# Nanobody substitutions against bacterial DNA polymerase subunit beta

The binder covers a patch of bacterial DNA polymerase subunit beta where helices, strands and the C-terminal loop meet. All structures and binding effects here are computed, not measured.

Target sequence: MKATEEKLNIIKSLKALLTSHFGTNIQDVILFGSQLKGTSTKFSDFDVLIVLKDDYDWQYQDMITDVVYDMELNYDILFDKHLVSLNEMKNSLKGEEPIYKNAIKHGLYA

Starting nanobody: QVQLVESGGGLVQSGDSLRLSCTASGRISSFNVLGWYRQAPGKRRELVADIYPFDITDYADSVKGRFTISRDNTKDTVYLQMNSLKPEDTAVYYCNAYSVSREKSYWGKGTQVTVSS

Structure prediction before any mutation:
Amino acid sequence: MKATEEKLNIIKSLKALLTSHFGTNIQDVILFGSQLKGTSTKFSDFDVLIVLKDDYDWQYQDMITDVVYDMELNYDILFDKHLVSLNEMKNSLKGEEPIYKNAIKHGLYA
Amino acid sequence: QVQLVESGGGLVQSGDSLRLSCTASGRISSFNVLGWYRQAPGKRRELVADIYPFDITDYADSVKGRFTISRDNTKDTVYLQMNSLKPEDTAVYYCNAYSVSREKSYWGKGTQVTVSS
């Protein structure tokens, strides 16, 4: 619970930062993987799935990467970020991948 | 403390349909998983159906194609539409909700479904 509350605060901060740059296009930020399960080492990344309302191009993805990097530097955290749009989730093979389904089903939502 | 209250159970004949409802005292959008389980006398409780965010669903093999889970976040209610009921579907049906952030499951008291041949 204590570790979960701290992790929740981290991803809420990430969502707030992303929302300040990208507005309501940021649908959800979801923590999954080893940091959520408590199997992490001190060098493990924070696996995050960032759910976007709209489809995105490479340039948009680069802008998101830059904002995430700013938080990584300020908080001494490493994120392993993954992007998915609502459309990709519903209508693409990417949305069928186990990594995205697992994050959606079992992840900690900001 | 979240409370879950099931309704809609009853006695029906084989081949009939029945719709179960589960109303939460809190917002169902705050849970990672909402689901239905069932337990027949002398058997273990088993998963029937789950619904996740973005309306991703899973079903037990024994109910695929016959049962449909859905939800209405505005009414904080989860539904189980049960079609083509069989005597082996006879059980107490329980609503379940799981929160990752609270690391806790919540259970209803159950509603009896009895399917006569």

Numbering is sequential along each chain, not by an antibody scheme. Initially, the binder's CDR2 sets F54 among target Q27, V51, L86, M89 and I104. In CDR1, N32 hydrogen-bonds to the backbone of target G107, while CDR3 reaches target T4, L36 and L108. Each mutant is built from, and compared with, the best design so far.

## 1. Positions 54 and 56

Introduced into this binder, F to N at position 54 and I to Q at position 56 are a large predicted setback for binding. Binder F54 lies in a mostly hydrophobic patch, and I56 rests on target I104. The mutant has no reliable pose, probably because polar amides replace that nonpolar surface poorly.

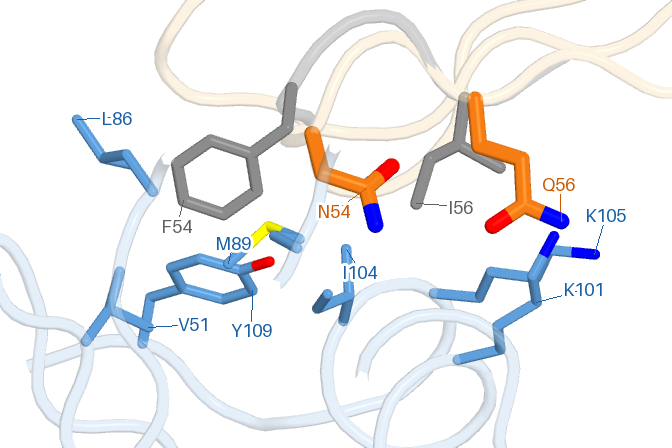
Substitutions at 54 and 56, overlaid on the earlier pose near target L86, M89 and I104, with old side chains gray, new ones orange and target residues blue. The close-ups each come from a single predicted structure, whose polar contacts are dashed; the text follows the consensus of the predictions, so the two can differ.

## 2. Positions 54 and 103

F to N at position 54 with E to N at position 103 renders the binder much less sticky in the prediction. No dependable pose emerges, so the fate of binder E103's hydrogen bond to target T4 is unknown. Losing the ring at 54 is the common suspect in both mutants, though neither isolates it.

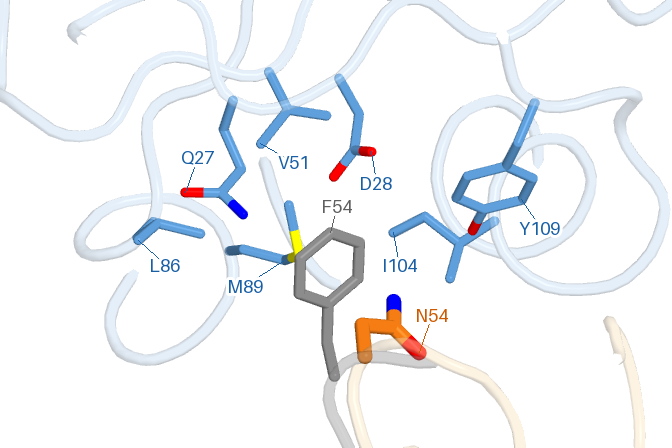
F to N at 54, overlaid on the earlier pose near target V51, L86 and M89.

## 3. Positions 52 and 53

With Y to L at position 52 and P to R at position 53, the predicted grip is tighter than before. Binder L52 keeps the tyrosine's contact with target K105 and adds I104, while R53 lies against target Y109 as the proline did. Binder N32 gains a hydrogen bond to the K105 backbone, V33 meets K105, and F54 reaches Y109. The loops appear to seat more closely, and both substitutions carry forward.

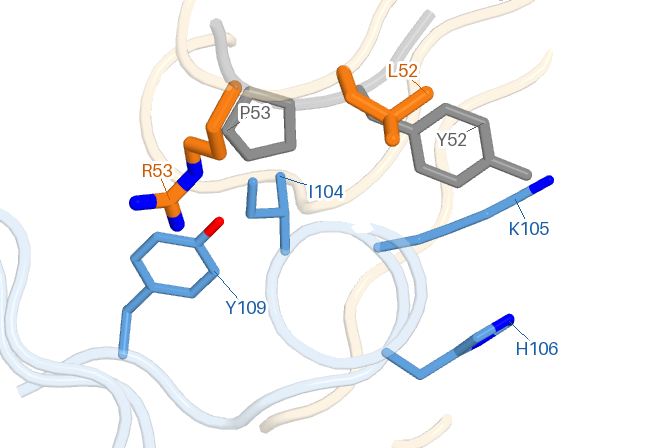
Y to L at 52 and P to R at 53, beside target I104, K105 and Y109.

## 4. Position 54

Y in place of F at position 54 is a predicted improvement for binding. The binder's ring stays against target V51, L86, M89 and I104, gives up contact with Y109, and now hydrogen-bonds to D28. Tyrosine plausibly suits a hydrophobic patch with an acidic rim, supplying both a ring and a hydroxyl. This becomes the best design so far.

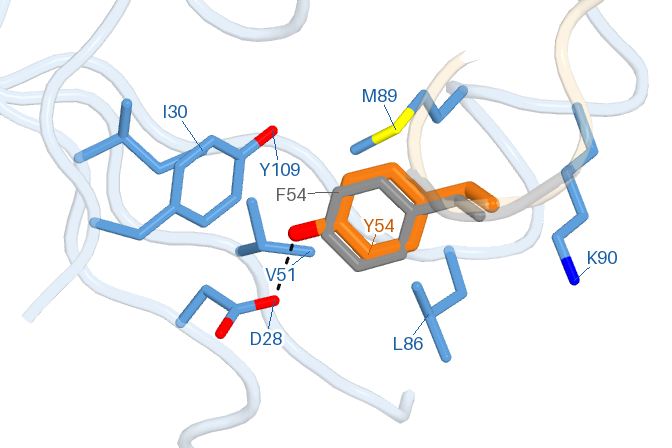
F to Y at 54, with target D28, V51, L86 and M89.

## 5. Positions 53 and 100

R to Y at position 53 with V to N at position 100 makes the modelled binder far less sticky. Binder R53 had rested on target Y109, and V100 on L36, H106, G107 and L108. The mutant cannot be placed reliably. An amide may sit badly between those leucines, but the substitution at 53 could also be responsible.

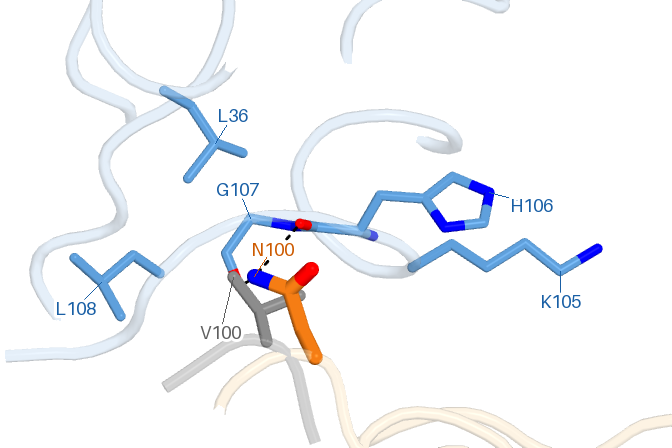
V to N at 100, near target L36, H106 and L108.

## 6. Position 32

The expected grip of the N to M mutant at position 32 is much looser than before. Binder N32 hydrogen-bonds to the backbone of target K105 and G107 and touches Y109. Methionine is longer and lacks the side-chain amide, which likely explains why no trustworthy pose remains.

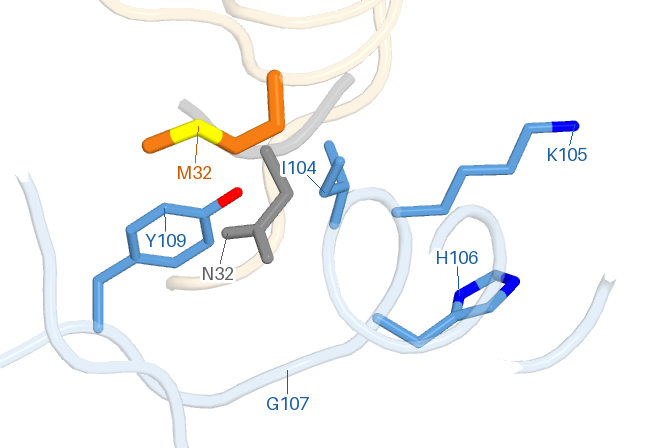
N to M at 32, near target K105, G107 and Y109.

## 7. Positions 52, 53 and 103

L to M at position 52, R to F at position 53 and E to Y at position 103 are together a major predicted setback. Binder M52 and F53 keep their predecessors' partners, but Y103 makes no lasting contact. The hydrogen bonds from 103 to target T4 and from N32 to the K105 backbone disappear. A new salt bridge between binder D58 and target K101 apparently cannot compensate.

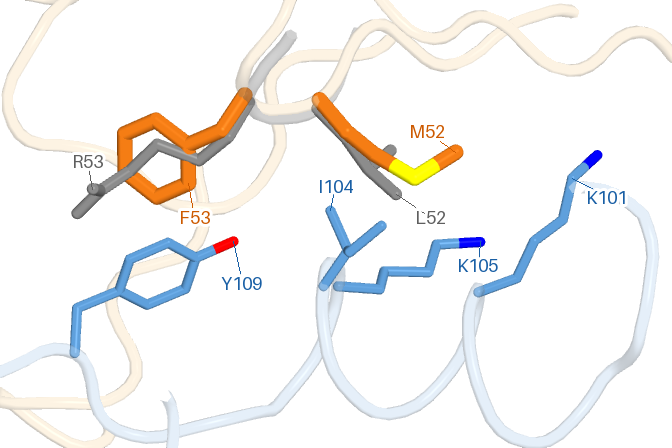
L to M at 52 and R to F at 53, with target I104, K105 and Y109.

## 8. Positions 100 and 101

V to A at position 100 with S to L at position 101 leaves the binder about as sticky as before in the prediction. Binder A100 retains only target H106, while L101 takes up contact with L108. Binder N32 gains packing against K105 and Y98 against H106, but E103 loses its bond to T4. Gains may offset losses, and neither substitution is kept.

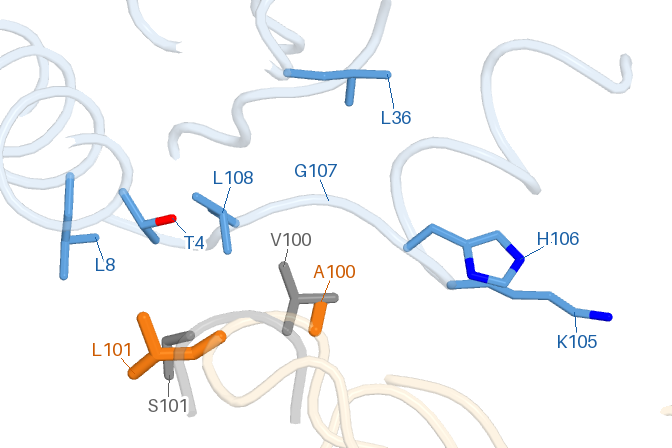
V to A at 100 and S to L at 101, near target L36, H106 and L108.

## 9. Positions 32, 54 and 100

With N to D at position 32, Y to Q at position 54 and V to L at position 100, the computed grip is far looser. There is no credible pose to inspect. Aspartate cannot donate hydrogen bonds as asparagine does, glutamine lacks the ring that covers target L86 and M89, and leucine may crowd the site by L36. Any of these could contribute.

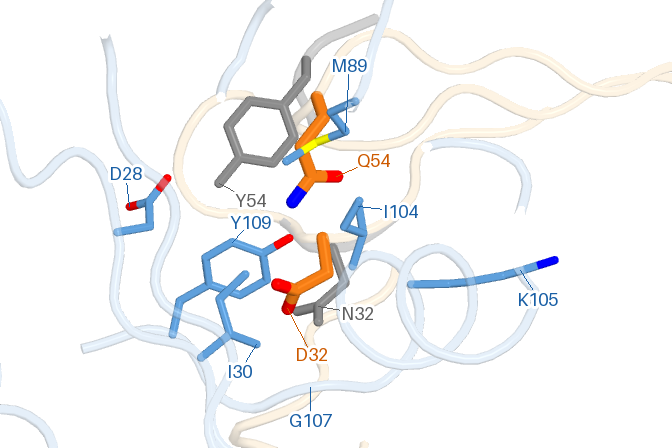
Y to Q at 54 and N to D at 32, overlaid on the earlier pose near target D28, M89 and G107.

## 10. Position 32

N to S at position 32 is a severe setback for predicted binding. Binder S32 only grazes target I104, K105 and G107, without the backbone hydrogen bonds. Y54 picks up target Q27, while E103 loses T4. Serine is polar but seems too short, suggesting that this position needs asparagine's reach as well as its chemistry.

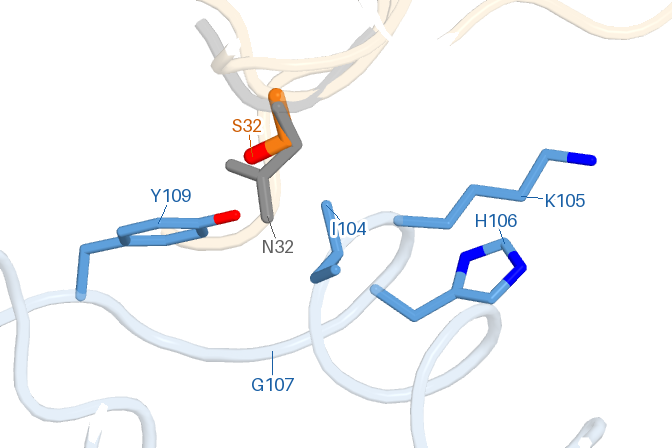
N to S at 32, beside target I104, K105 and G107.

## 11. Position 101

S to L at position 101 alone makes the binder no more or less sticky in the model. The serine skims target T4 and L108, whereas leucine settles against L108. This extra contact seems to add little, and serine stays.

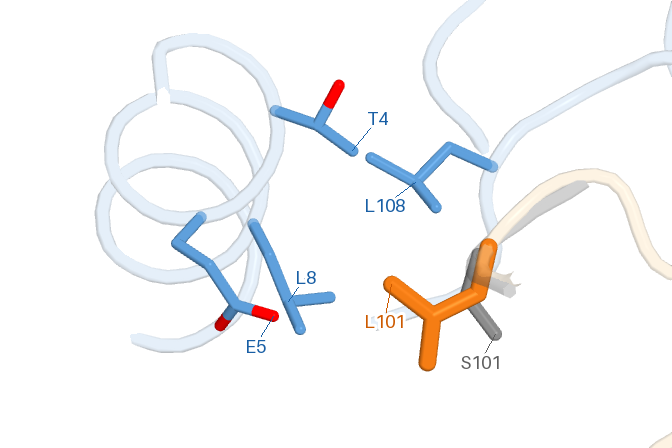
S to L at 101, near target T4 and L108.

## 12. Positions 52 and 98

With L to F at position 52 and Y to W at position 98, the predicted grip is much looser. Binder F52 still meets target I104 and K105, and W98 brushes K105 and H106 as the tyrosine did. Binder R53 even gains a salt bridge to target D28. The contacts do not explain the drop.

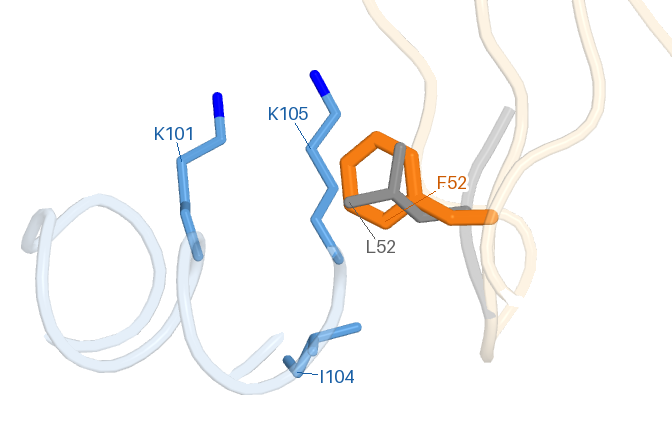
L to F at 52, with target K101, I104 and K105.

## 13. Positions 33, 34 and 52

V to A at position 33, L to V at position 34 and L to W at position 52 together improve predicted binding. Binder W52 trades target I104 for K101 and keeps K105, plausibly laying its broad ring against the lysines' hydrocarbon stems. A33 still touches K105, and position 34 remains without a stable contact. Binder N32 and Y98 gain packing against K105, and Y54 regains Y109. The three share the credit and all carry forward.

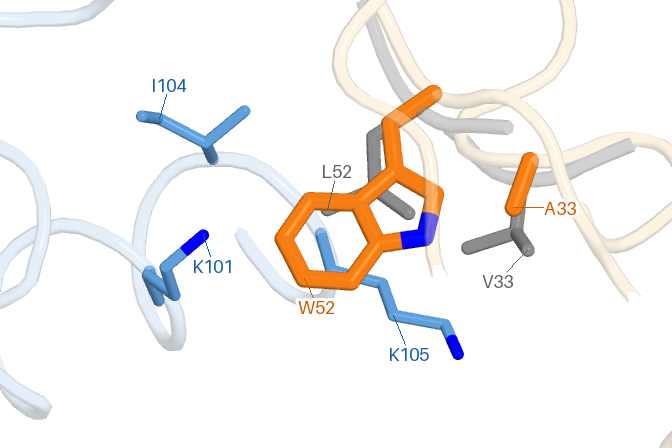
L to W at 52 and V to A at 33, with target K101, I104 and K105.

## 14. Positions 32 and 103

N to T at position 32 with E to G at position 103 renders the modelled binder far less sticky. The substitutions remove the binder side chains that bond to the target's K105 and G107 backbone and to T4, and the pose becomes uncertain. This fits a need for asparagine at 32, although glycine may contribute.

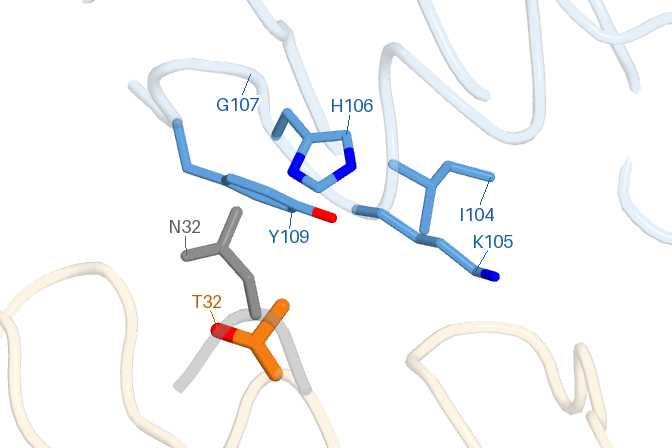
N to T at 32, near target K105 and G107.

## 15. Positions 52 and 103

With W to Y at position 52 and E to D at position 103, the expected grip is far looser. Binder Y52 holds target K105 but not K101, and the shorter D103 loses T4. Packing of binder N32 and Y98 on K105, and of Y54 on Y109, also vanishes. Even conservative substitutions appear able to unsettle neighboring contacts.

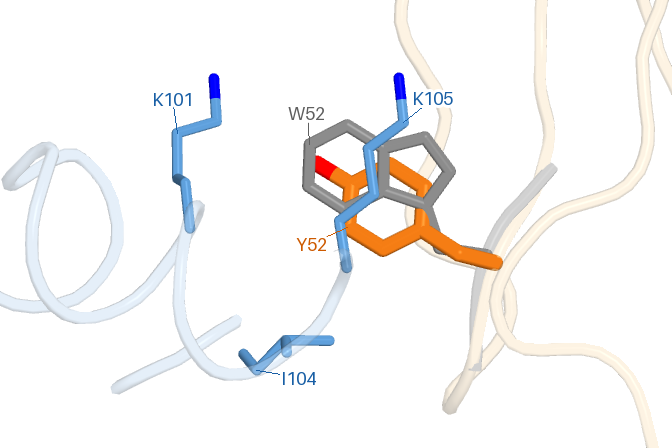
W to Y at 52, with target K101 and K105.

## 16. Positions 98, 100 and 101

Y to K at position 98, V to D at position 100 and S to Y at position 101 are a large predicted setback. The binder shifts. Its K98 loses the tyrosine's contacts with target K105 and H106, including a hydrogen bond to H106. D100 leaves the site by L36 and only grazes Y109, while Y101 meets L108.

Binder N32 loses its G107 bond and K105 packing, and D58 replaces D50 as K105's salt-bridge partner. New contacts from binder Y54 to target Q27 and from I56 to K101 do not make up for it. Charges at 98 and 100 may suit this surface poorly.

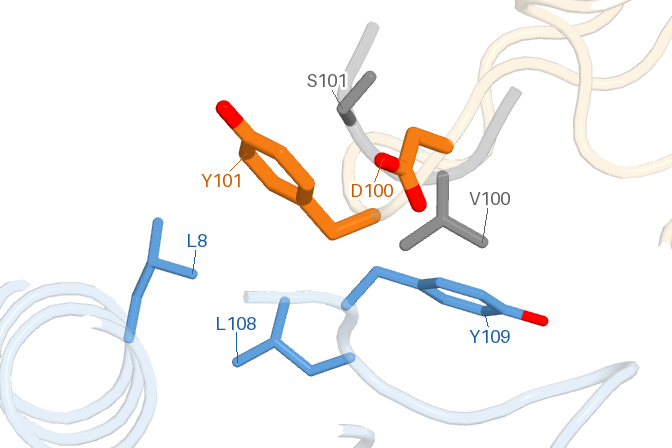
V to D at 100 and S to Y at 101, with the old binder overlaid on the new pose near target L8, L108 and Y109.

## What this target wants

The best design overall is mutant 13, predicted to bind far better than the start, with a confidently modelled interface. It carries A33, V34, W52, R53 and Y54.

Final nanobody: QVQLVESGGGLVQSGDSLRLSCTASGRISSFNAVGWYRQAPGKRRELVADIWRYDITDYADSVKGRFTISRDNTKDTVYLQMNSLKPEDTAVYYCNAYSVSREKSYWGKGTQVTVSS

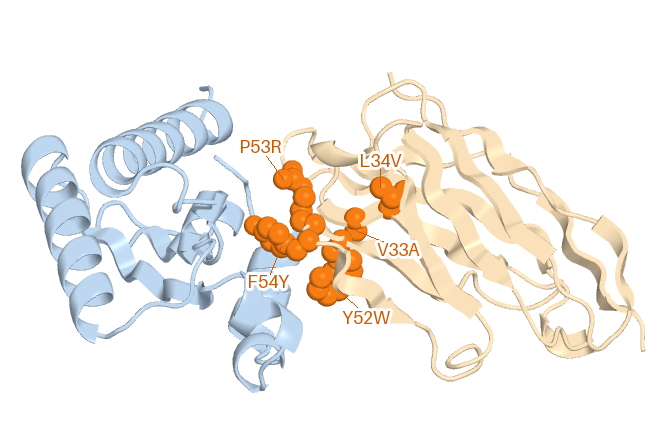
The final complex, with the target pale blue, the binder pale orange and side chains that differ from the start as orange spheres.

The predictions favor asparagine at binder position 32, bonding to the backbone of target K105 and G107, and tyrosine at 54, covering V51, L86, M89 and I104 while bonding to D28. Binder I56 and R53 extend the packing over target I104 and Y109. Target K105 is best surrounded, here by binder A33, W52, Y98 and the acidic D50, although tryptophan's own contribution is never isolated.

In CDR3, the predictions favor a small nonpolar residue at 100 and keeping Y98 against target H106. Leucine at 101 is tolerated without benefit. E103 is the cautious choice, though one neutral mutant loses its bond to target T4. Above all, avoid replacing N32. Removing the ring at 54 or placing polar residues at 100 also looks unfavorable, on evidence from combined substitutions only.